Client: Which surface of the target does this binder cover? The target is a bacterial methylated-DNA--[protein]-cysteine S-methyltransferase, and the design is a 94-residue minibinder.

Target sequence: MIRLDLCTEFQQKVLRTEHGIPRGHVSTYQRIAGYLGKPLGARAVGSALANNPFPLIIPCHRAIRSDRTLGGYQGGVGMKRALLEMESISFDDSGRVAAADFFY

Starting design: SRFEKLYEAFLENNPNLSESAKEKAKKIVEKIEEKLGDSAKNEEIIEYLKEILKERGLDDAVEKLEFLRKKFPDDLEPIIFQAIKALIYLEENQ

This is the structural model for those sequences.
Amino acid sequence: MIRLDLCTEFQQKVLRTEHGIPRGHVSTYQRIAGYLGKPLGARAVGSALANNPFPLIIPCHRAIRSDRTLGGYQGGVGMKRALLEMESISFDDSGRVAAADFFY
Amino acid sequence: SRFEKLYEAFLENNPNLSESAKEKAKKIVEKIEEKLGDSAKNEEIIEYLKEILKERGLDDAVEKLEFLRKKFPDDLEPIIFQAIKALIYLEENQ
């Protein structure tokens, strides 16, 4: 169980679920929300991940929007893209993630 | 001092910290100043923090830190903030 001084119970569930995404894969806020039993919670998931206080410890760059745009990241969208590229995730010419399938 | 400015910038970029987390961040910044001196450059700060994270077995964090340092050499302060927060996490989980 992750016990974090800076995280709500909901945020901890979101971070734990996102942490389950393997390196080299991505998922979406909507799919994470659905996995947590909250199919209308994509926006709340995105906010929880954008406010992750420990991005070096608990990765939060592997969740994106359903339209394949990146959404927020604490260090900025440029750092989110760089971290995804480090994990061999491709981007198309419009800057959207080109992954074939989403985890979850 | 530059470390007072570093701590103030850290708080500005992390406005929702608990008082406990703020105290831990202050102690970490004070340790950086004590170890490296007031003239330390951001790259030296990152190397020191990277050594601590490696000592604690956080190899994935060290890999990410080094990658971001090389990718964003002119914007190291946000990377330092992420490393400080990793150390706060370690103190909470000792």

Consultant: It covers a largely hydrophobic surface, formed by the target's loop from P53 to I57 and its helix from G78 to M86. Binder helix 4 lies against that helix and reaches target L56 and R23, while binder helix 5 mainly covers the loop. All the structures and outcomes here are computed predictions, with no experimental measurement behind them.

Client: The starting design is the running best. What do L17M and E92K do to it?

Consultant: Binder L17, in a loop, has no lasting target contact, and E92 in helix 5 grazes target R3 and D5. The mutant ranks about level and is not kept. K92 forms a salt bridge with target D5, but the new charge pair brings no evident net gain.

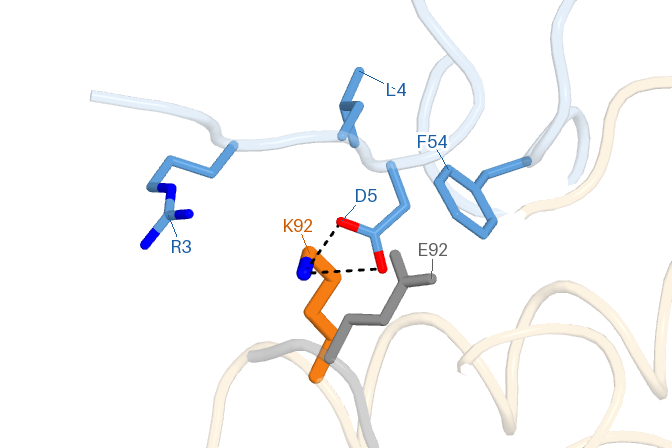
E92K is shown near target R3, L4, D5 and F54, with the old side chain gray, the new one orange and target residues blue. Only one of the repeated predictions is pictured each time, with dashes for its possible hydrogen bonds; a bond that most other predictions lack is treated as absent in the text.

Client: What about D75H with N93I?

Consultant: Binder loop residue D75 brushes target M79, and N93 in helix 5 brushes target R3. Computed binding is essentially unchanged, so the running best stays. H75 keeps the faint contact, I93 has no stable partner, and binder Q82 gains a hydrogen bond to target Y73. Both mutated positions seem peripheral.

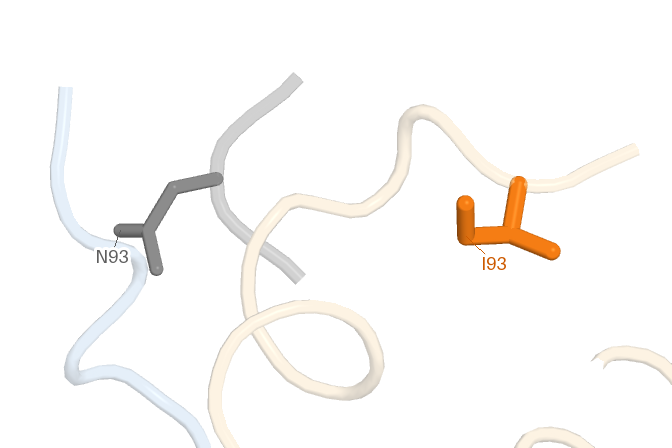
N93I is shown with the old binder laid onto the new pose and no target residue near enough to draw.

Client: What happens with A61G?

Consultant: Binder A61 in helix 4 rests against target L56. The mutant ranks about the same and is set aside. Glycine only skims L56, which suggests that the alanine methyl contributes little.

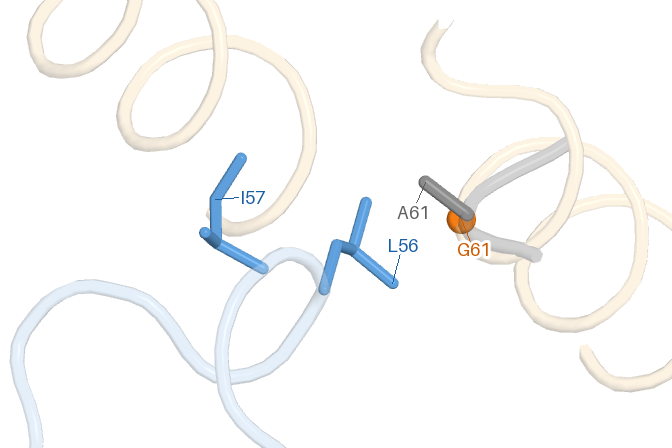
A61G is shown beside target L56 and I57.

Client: And A21N with K71L?

Consultant: Binder A21 in helix 2 contacts target L6, and K71 in helix 4 contacts target A82. The pair is predicted to weaken binding and is dropped. The mutant cannot be placed reliably on the target, so contacts offer no explanation.

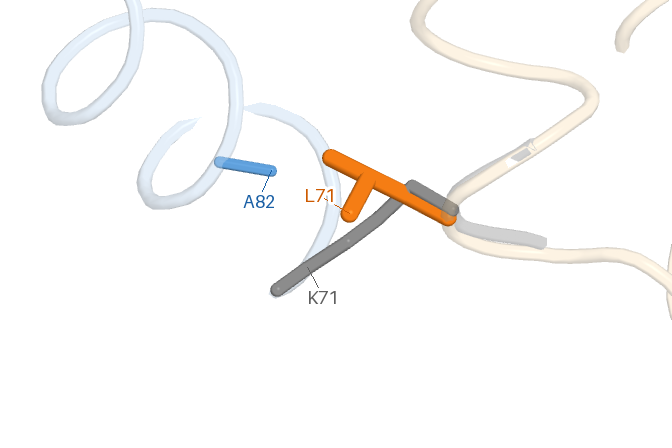
K71L is shown beside target A82.

Client: How does A21E fare?

Consultant: It replaces the same alanine against target L6. Computed binding holds about steady, and the running best stands. The mutant's placement is uncertain, however, so the glutamate's role is unclear.

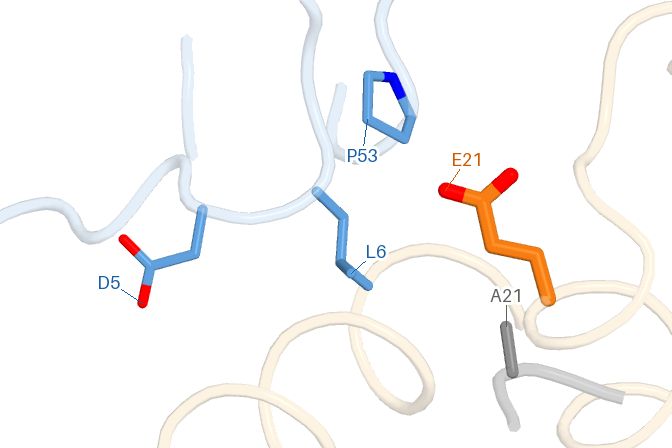
A21E is shown with target D5, L6 and P53.

Client: What do E63I and L65R do?

Consultant: In binder helix 4, E63 makes a salt bridge with target R23, and L65 lightly touches target L56. The mutant is inferior by the score and is discarded. It has no dependable pose. Removing a charge pair or putting arginine beside a hydrophobic loop could each be responsible.

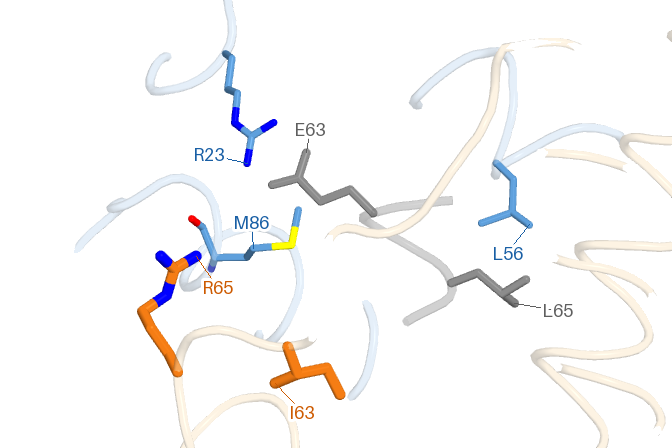
E63I and L65R are laid onto the earlier design's pose, with target R23, L56 and M86.

Client: What about F72M?

Consultant: Binder F72, in the loop after helix 4, lies against target G78, M79 and A82. The mutation is predicted to strengthen binding greatly, making this the running best. M72 keeps G78 and M79. Binder K64 gains a hydrogen bond to the backbone of target L56 and a contact with M86, and binder L65 settles against L56. Binder K71 and I79 lose their packing against target A82 and M79, respectively. Flexible methionine may let helix 4 seat better than the rigid ring allows.

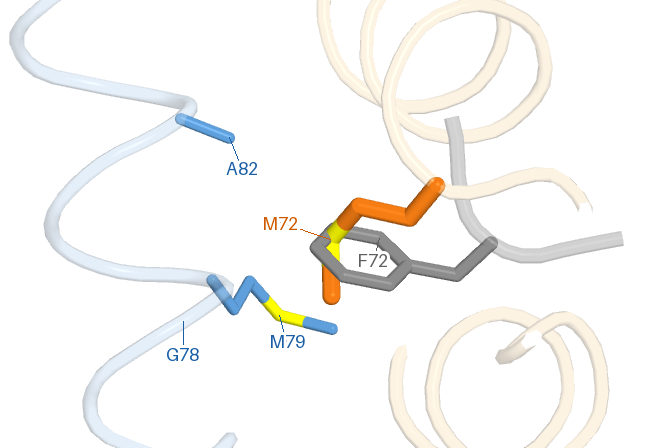
F72M is shown with target G78, M79 and A82.

Client: How do R2Q, A61V and F67Y fare on that background?

Consultant: Binder R2 in helix 1 has no stable contact. In helix 4, A61 now only grazes target L56 and I57, while F67 covers target A82 and M86. Computed binding goes up, and all three are carried forward. Q2 remains unengaged, Y67 keeps the same partners, and V61 fits against both L56 and I57. Valine's extra hydrophobic bulk is a plausible cause, though its effect is not isolated.

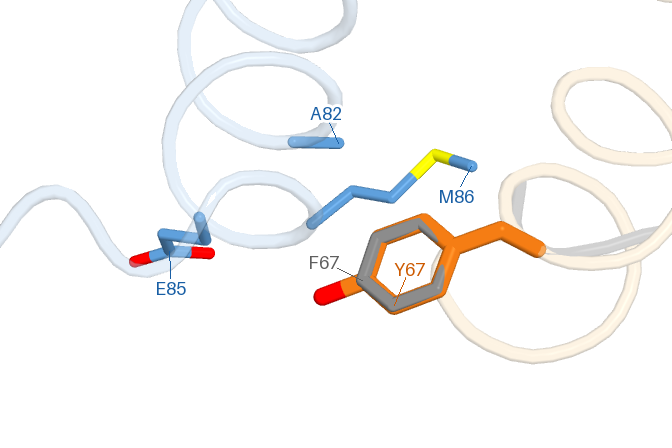
F67Y is shown with target A82, E85 and M86.

Client: What comes of E63L, L65V and K85R?

Consultant: Binder E63 pairs with target R23 and contacts M86, and binder L65 meets target L56. K85 in helix 5 lies along target P53 and F54, hydrogen bonding to the P53 backbone. The mutant ranks lower and is not kept. L63 loses the salt bridge, V65 scarcely reaches L56, and R85 keeps the hydrogen bond while trading F54 for target Q74. The losses on helix 4 may explain the decline.

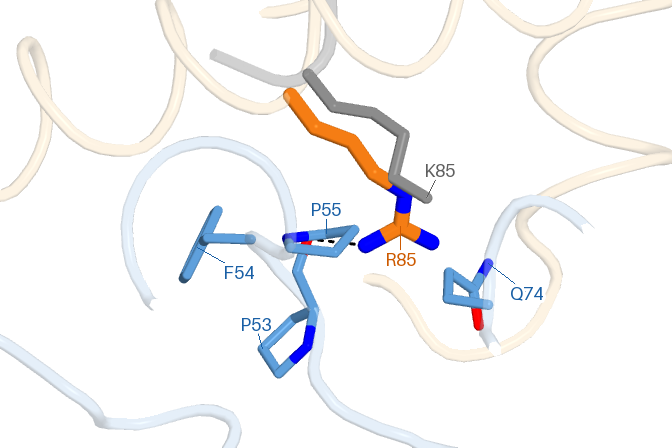
K85R is shown with target P53, F54, P55 and Q74.

Client: And V61G with E92D?

Consultant: Binder V61 sits against target L56 and I57, while E92 has no regular partner. Computed binding goes down sharply, so neither is kept. G61 only skims L56, and D92 skims target R3 and L6. Binder K64 and K85 lose their hydrogen bonds to the target backbone. Since glycine is tolerated in place of alanine in the starting design, valine probably supplies support that alanine does not, though E92D may contribute.

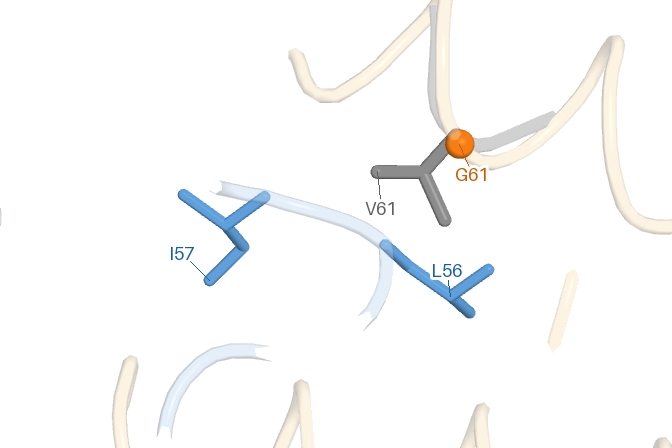
V61G is shown beside target L56 and I57.

Client: What about E63K with A86I?

Consultant: Binder E63 has its salt bridge to target R23 and contact with M86, and A86 in helix 5 meets target I57. The mutant is far inferior by the score and is dropped. K63 loses the bridge. I86 reaches target L56 and I57, but binder V61 loses both. Charge repulsion and crowding could together outweigh the contacts gained elsewhere.

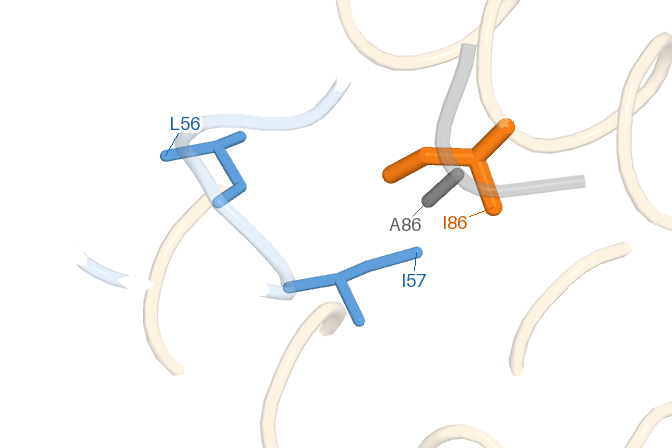
A86I is shown beside target L56 and I57.

Client: What does P78F do?

Consultant: Binder P78 in helix 5 just brushes target M79. The mutation is predicted to diminish binding markedly and is rejected. F78 lies against target G75 and M79, but binder Q82 loses its packing with target P55, as does binder K85 with target P53. The ring may prop helix 5 away from the loop.

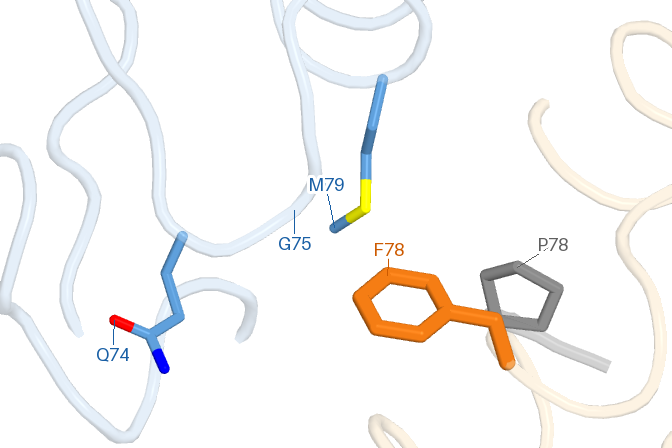
P78F is shown with target Q74, G75 and M79.

Client: How about N16E with A21E?

Consultant: In the running best, neither binder loop residue N16 nor A21 holds a target contact. The mutant ranks higher, and both mutations are kept. E21 forms a salt bridge with target R3, and E16 grazes target Q74. Binder Y89 gains target R3, and binder L90 takes over from A86 against target I57. The charge pair may help, but A21E alone makes no clear difference in the starting design, so N16E or the changed background may matter.

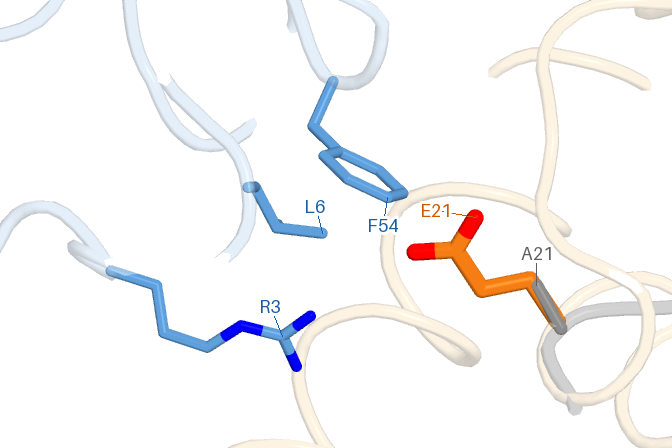
A21E is shown with target R3, L6 and F54.

Client: What happens with E51K and L58E?

Consultant: Binder E51 in helix 3 has no persistent contact, and loop residue L58 leans on target I57. The pair is predicted to boost binding and joins the running best. K51 remains unengaged, E58 still meets I57, presumably through its methylene groups, and binder A86 regains I57. These small contact changes do not clearly explain the gain.

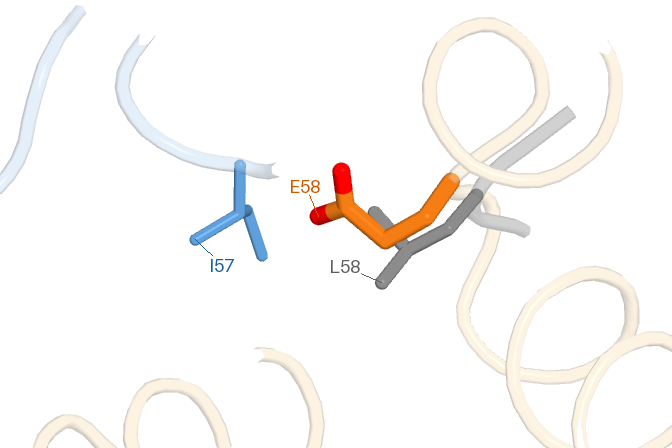
L58E is shown beside target I57.

Client: And A86Y?

Consultant: Binder A86 sits against target I57. Computed binding goes down steeply, so alanine stays. Y86 still contacts I57, but binder E58 loses that residue, and binder V61 loses both it and target L56. As with isoleucine here, a larger side chain seems to push its neighbours off the target loop.

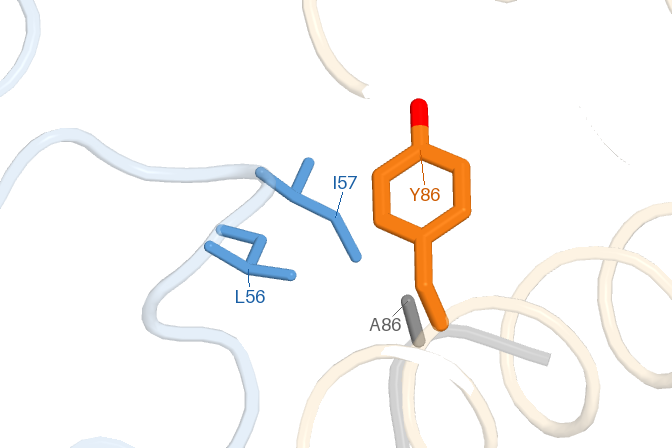
A86Y is shown beside target L56 and I57.

Client: What do L68Y and I79N do?

Consultant: Binder L68 in helix 4 nestles against target M79 and L83, and I79 in helix 5 brushes M79. The mutant ranks far lower and is not kept. Y68 exchanges L83 for target A82, N79 stays marginal, and binder M72 loses target G78 and M79. Tyrosine may be too bulky for the leucine's site, though polar N79 could also disturb the binder's own packing.

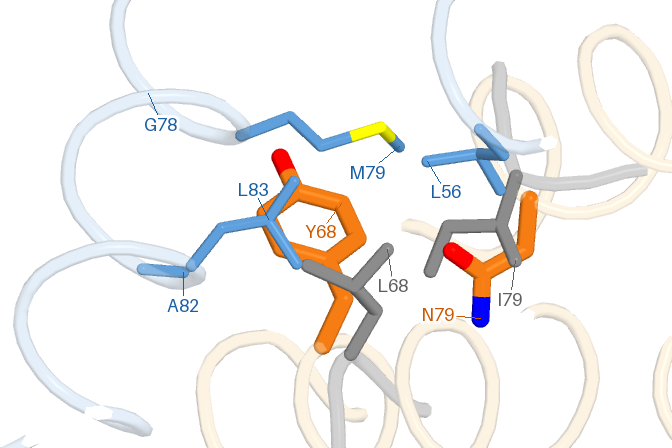
L68Y and I79N are shown with target L56, G78, M79, A82 and L83.

Client: What about K71Y, P78W and I79W?

Consultant: Binder K71 now forms a salt bridge with target E85, while P78 and I79 lightly touch target M79. The combination is predicted to weaken binding severely and is discarded. No trustworthy pose emerges. Tyrosine cannot keep the salt bridge, and two tryptophans may overcrowd the area, consistent with P78F.

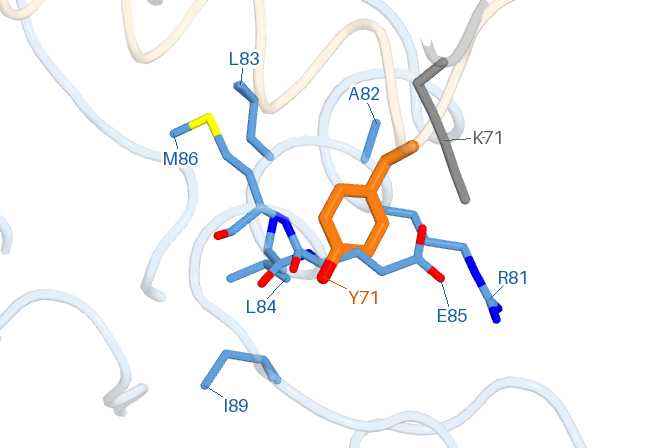
K71Y is laid onto the earlier design's pose, near target residues including A82, E85 and M86.

Client: How do E21M, K85V and A86W fare?

Consultant: Binder E21 by now only grazes target L6 and F54. Binder K85 hydrogen bonds to the target P53 backbone and contacts P53 and F54, and A86 meets target I57. The mutant is greatly inferior by the score, so the running best stands. Its placement is unresolved, but valine's side chain cannot donate that hydrogen bond, and tryptophan probably crowds position 86.

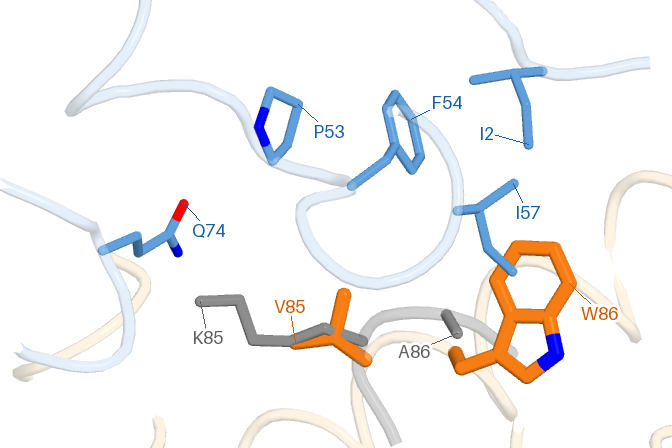
K85V and A86W are shown with target I2, P53, F54, I57 and Q74.

Client: And L65E with L68G?

Consultant: Binder L65 rests on target L56, and L68 on target M79 and L83. Computed binding goes down heavily, and neither mutation is kept. There is no reliable pose to inspect. A charge at one hydrophobic contact and a missing side chain at the other probably undermine the interface, and glycine may also destabilize helix 4.

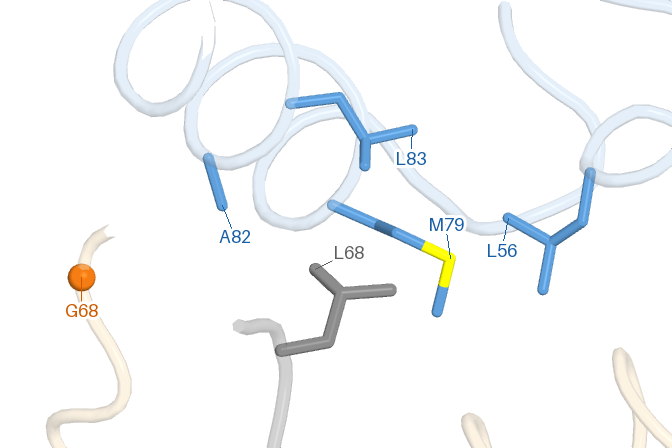
L68G is laid onto the earlier design's pose, with target L56, M79, A82 and L83.

Client: Which design is best overall?

Consultant: The one carrying R2Q, N16E, A21E, E51K, L58E, A61V, F67Y and F72M. It ranks far higher than the start, and its interface is predicted with confidence.

Final design: SQFEKLYEAFLENNPELSESEKEKAKKIVEKIEEKLGDSAKNEEIIEYLKKILKERGEDDVVEKLEYLRKKMPDDLEPIIFQAIKALIYLEENQ

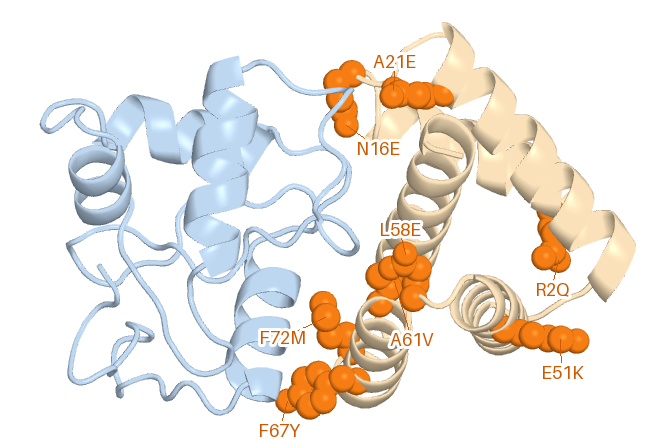
The whole final complex is shown with the target pale blue, the binder pale orange and side chains that differ from the start as orange spheres.

Client: So what does this target want from a binder?

Consultant: The predictions favor closely fitted hydrophobic side chains over two patches. At the target loop, binder V61 and L65 cover L56, binder V61, A86, Y89 and L90 surround I57, and binder I88 and Y89 meet F54. At the target helix, binder L68 fits M79 and L83, and an aromatic ring at 67 covers A82 and M86. Flexible methionine at 72, against target G78 and M79, is the only gain traced to a single mutation.

Around those patches, they favor an acid at binder 63 facing target R23, and long hydrogen bond donors at 64 and 85 reaching the target backbone at L56 and P53. Binder K71 also pairs with target E85, although none of these polar positions is varied alone.

They disfavor bulky side chains at binder 78 and 86, where added size appears to cost neighbouring contacts. With less certainty, because the mutations come in groups, they also argue against stripping valine from 61, removing the acid at 63, or replacing the leucines at 65 and 68 with charged, smaller or bulkier residues.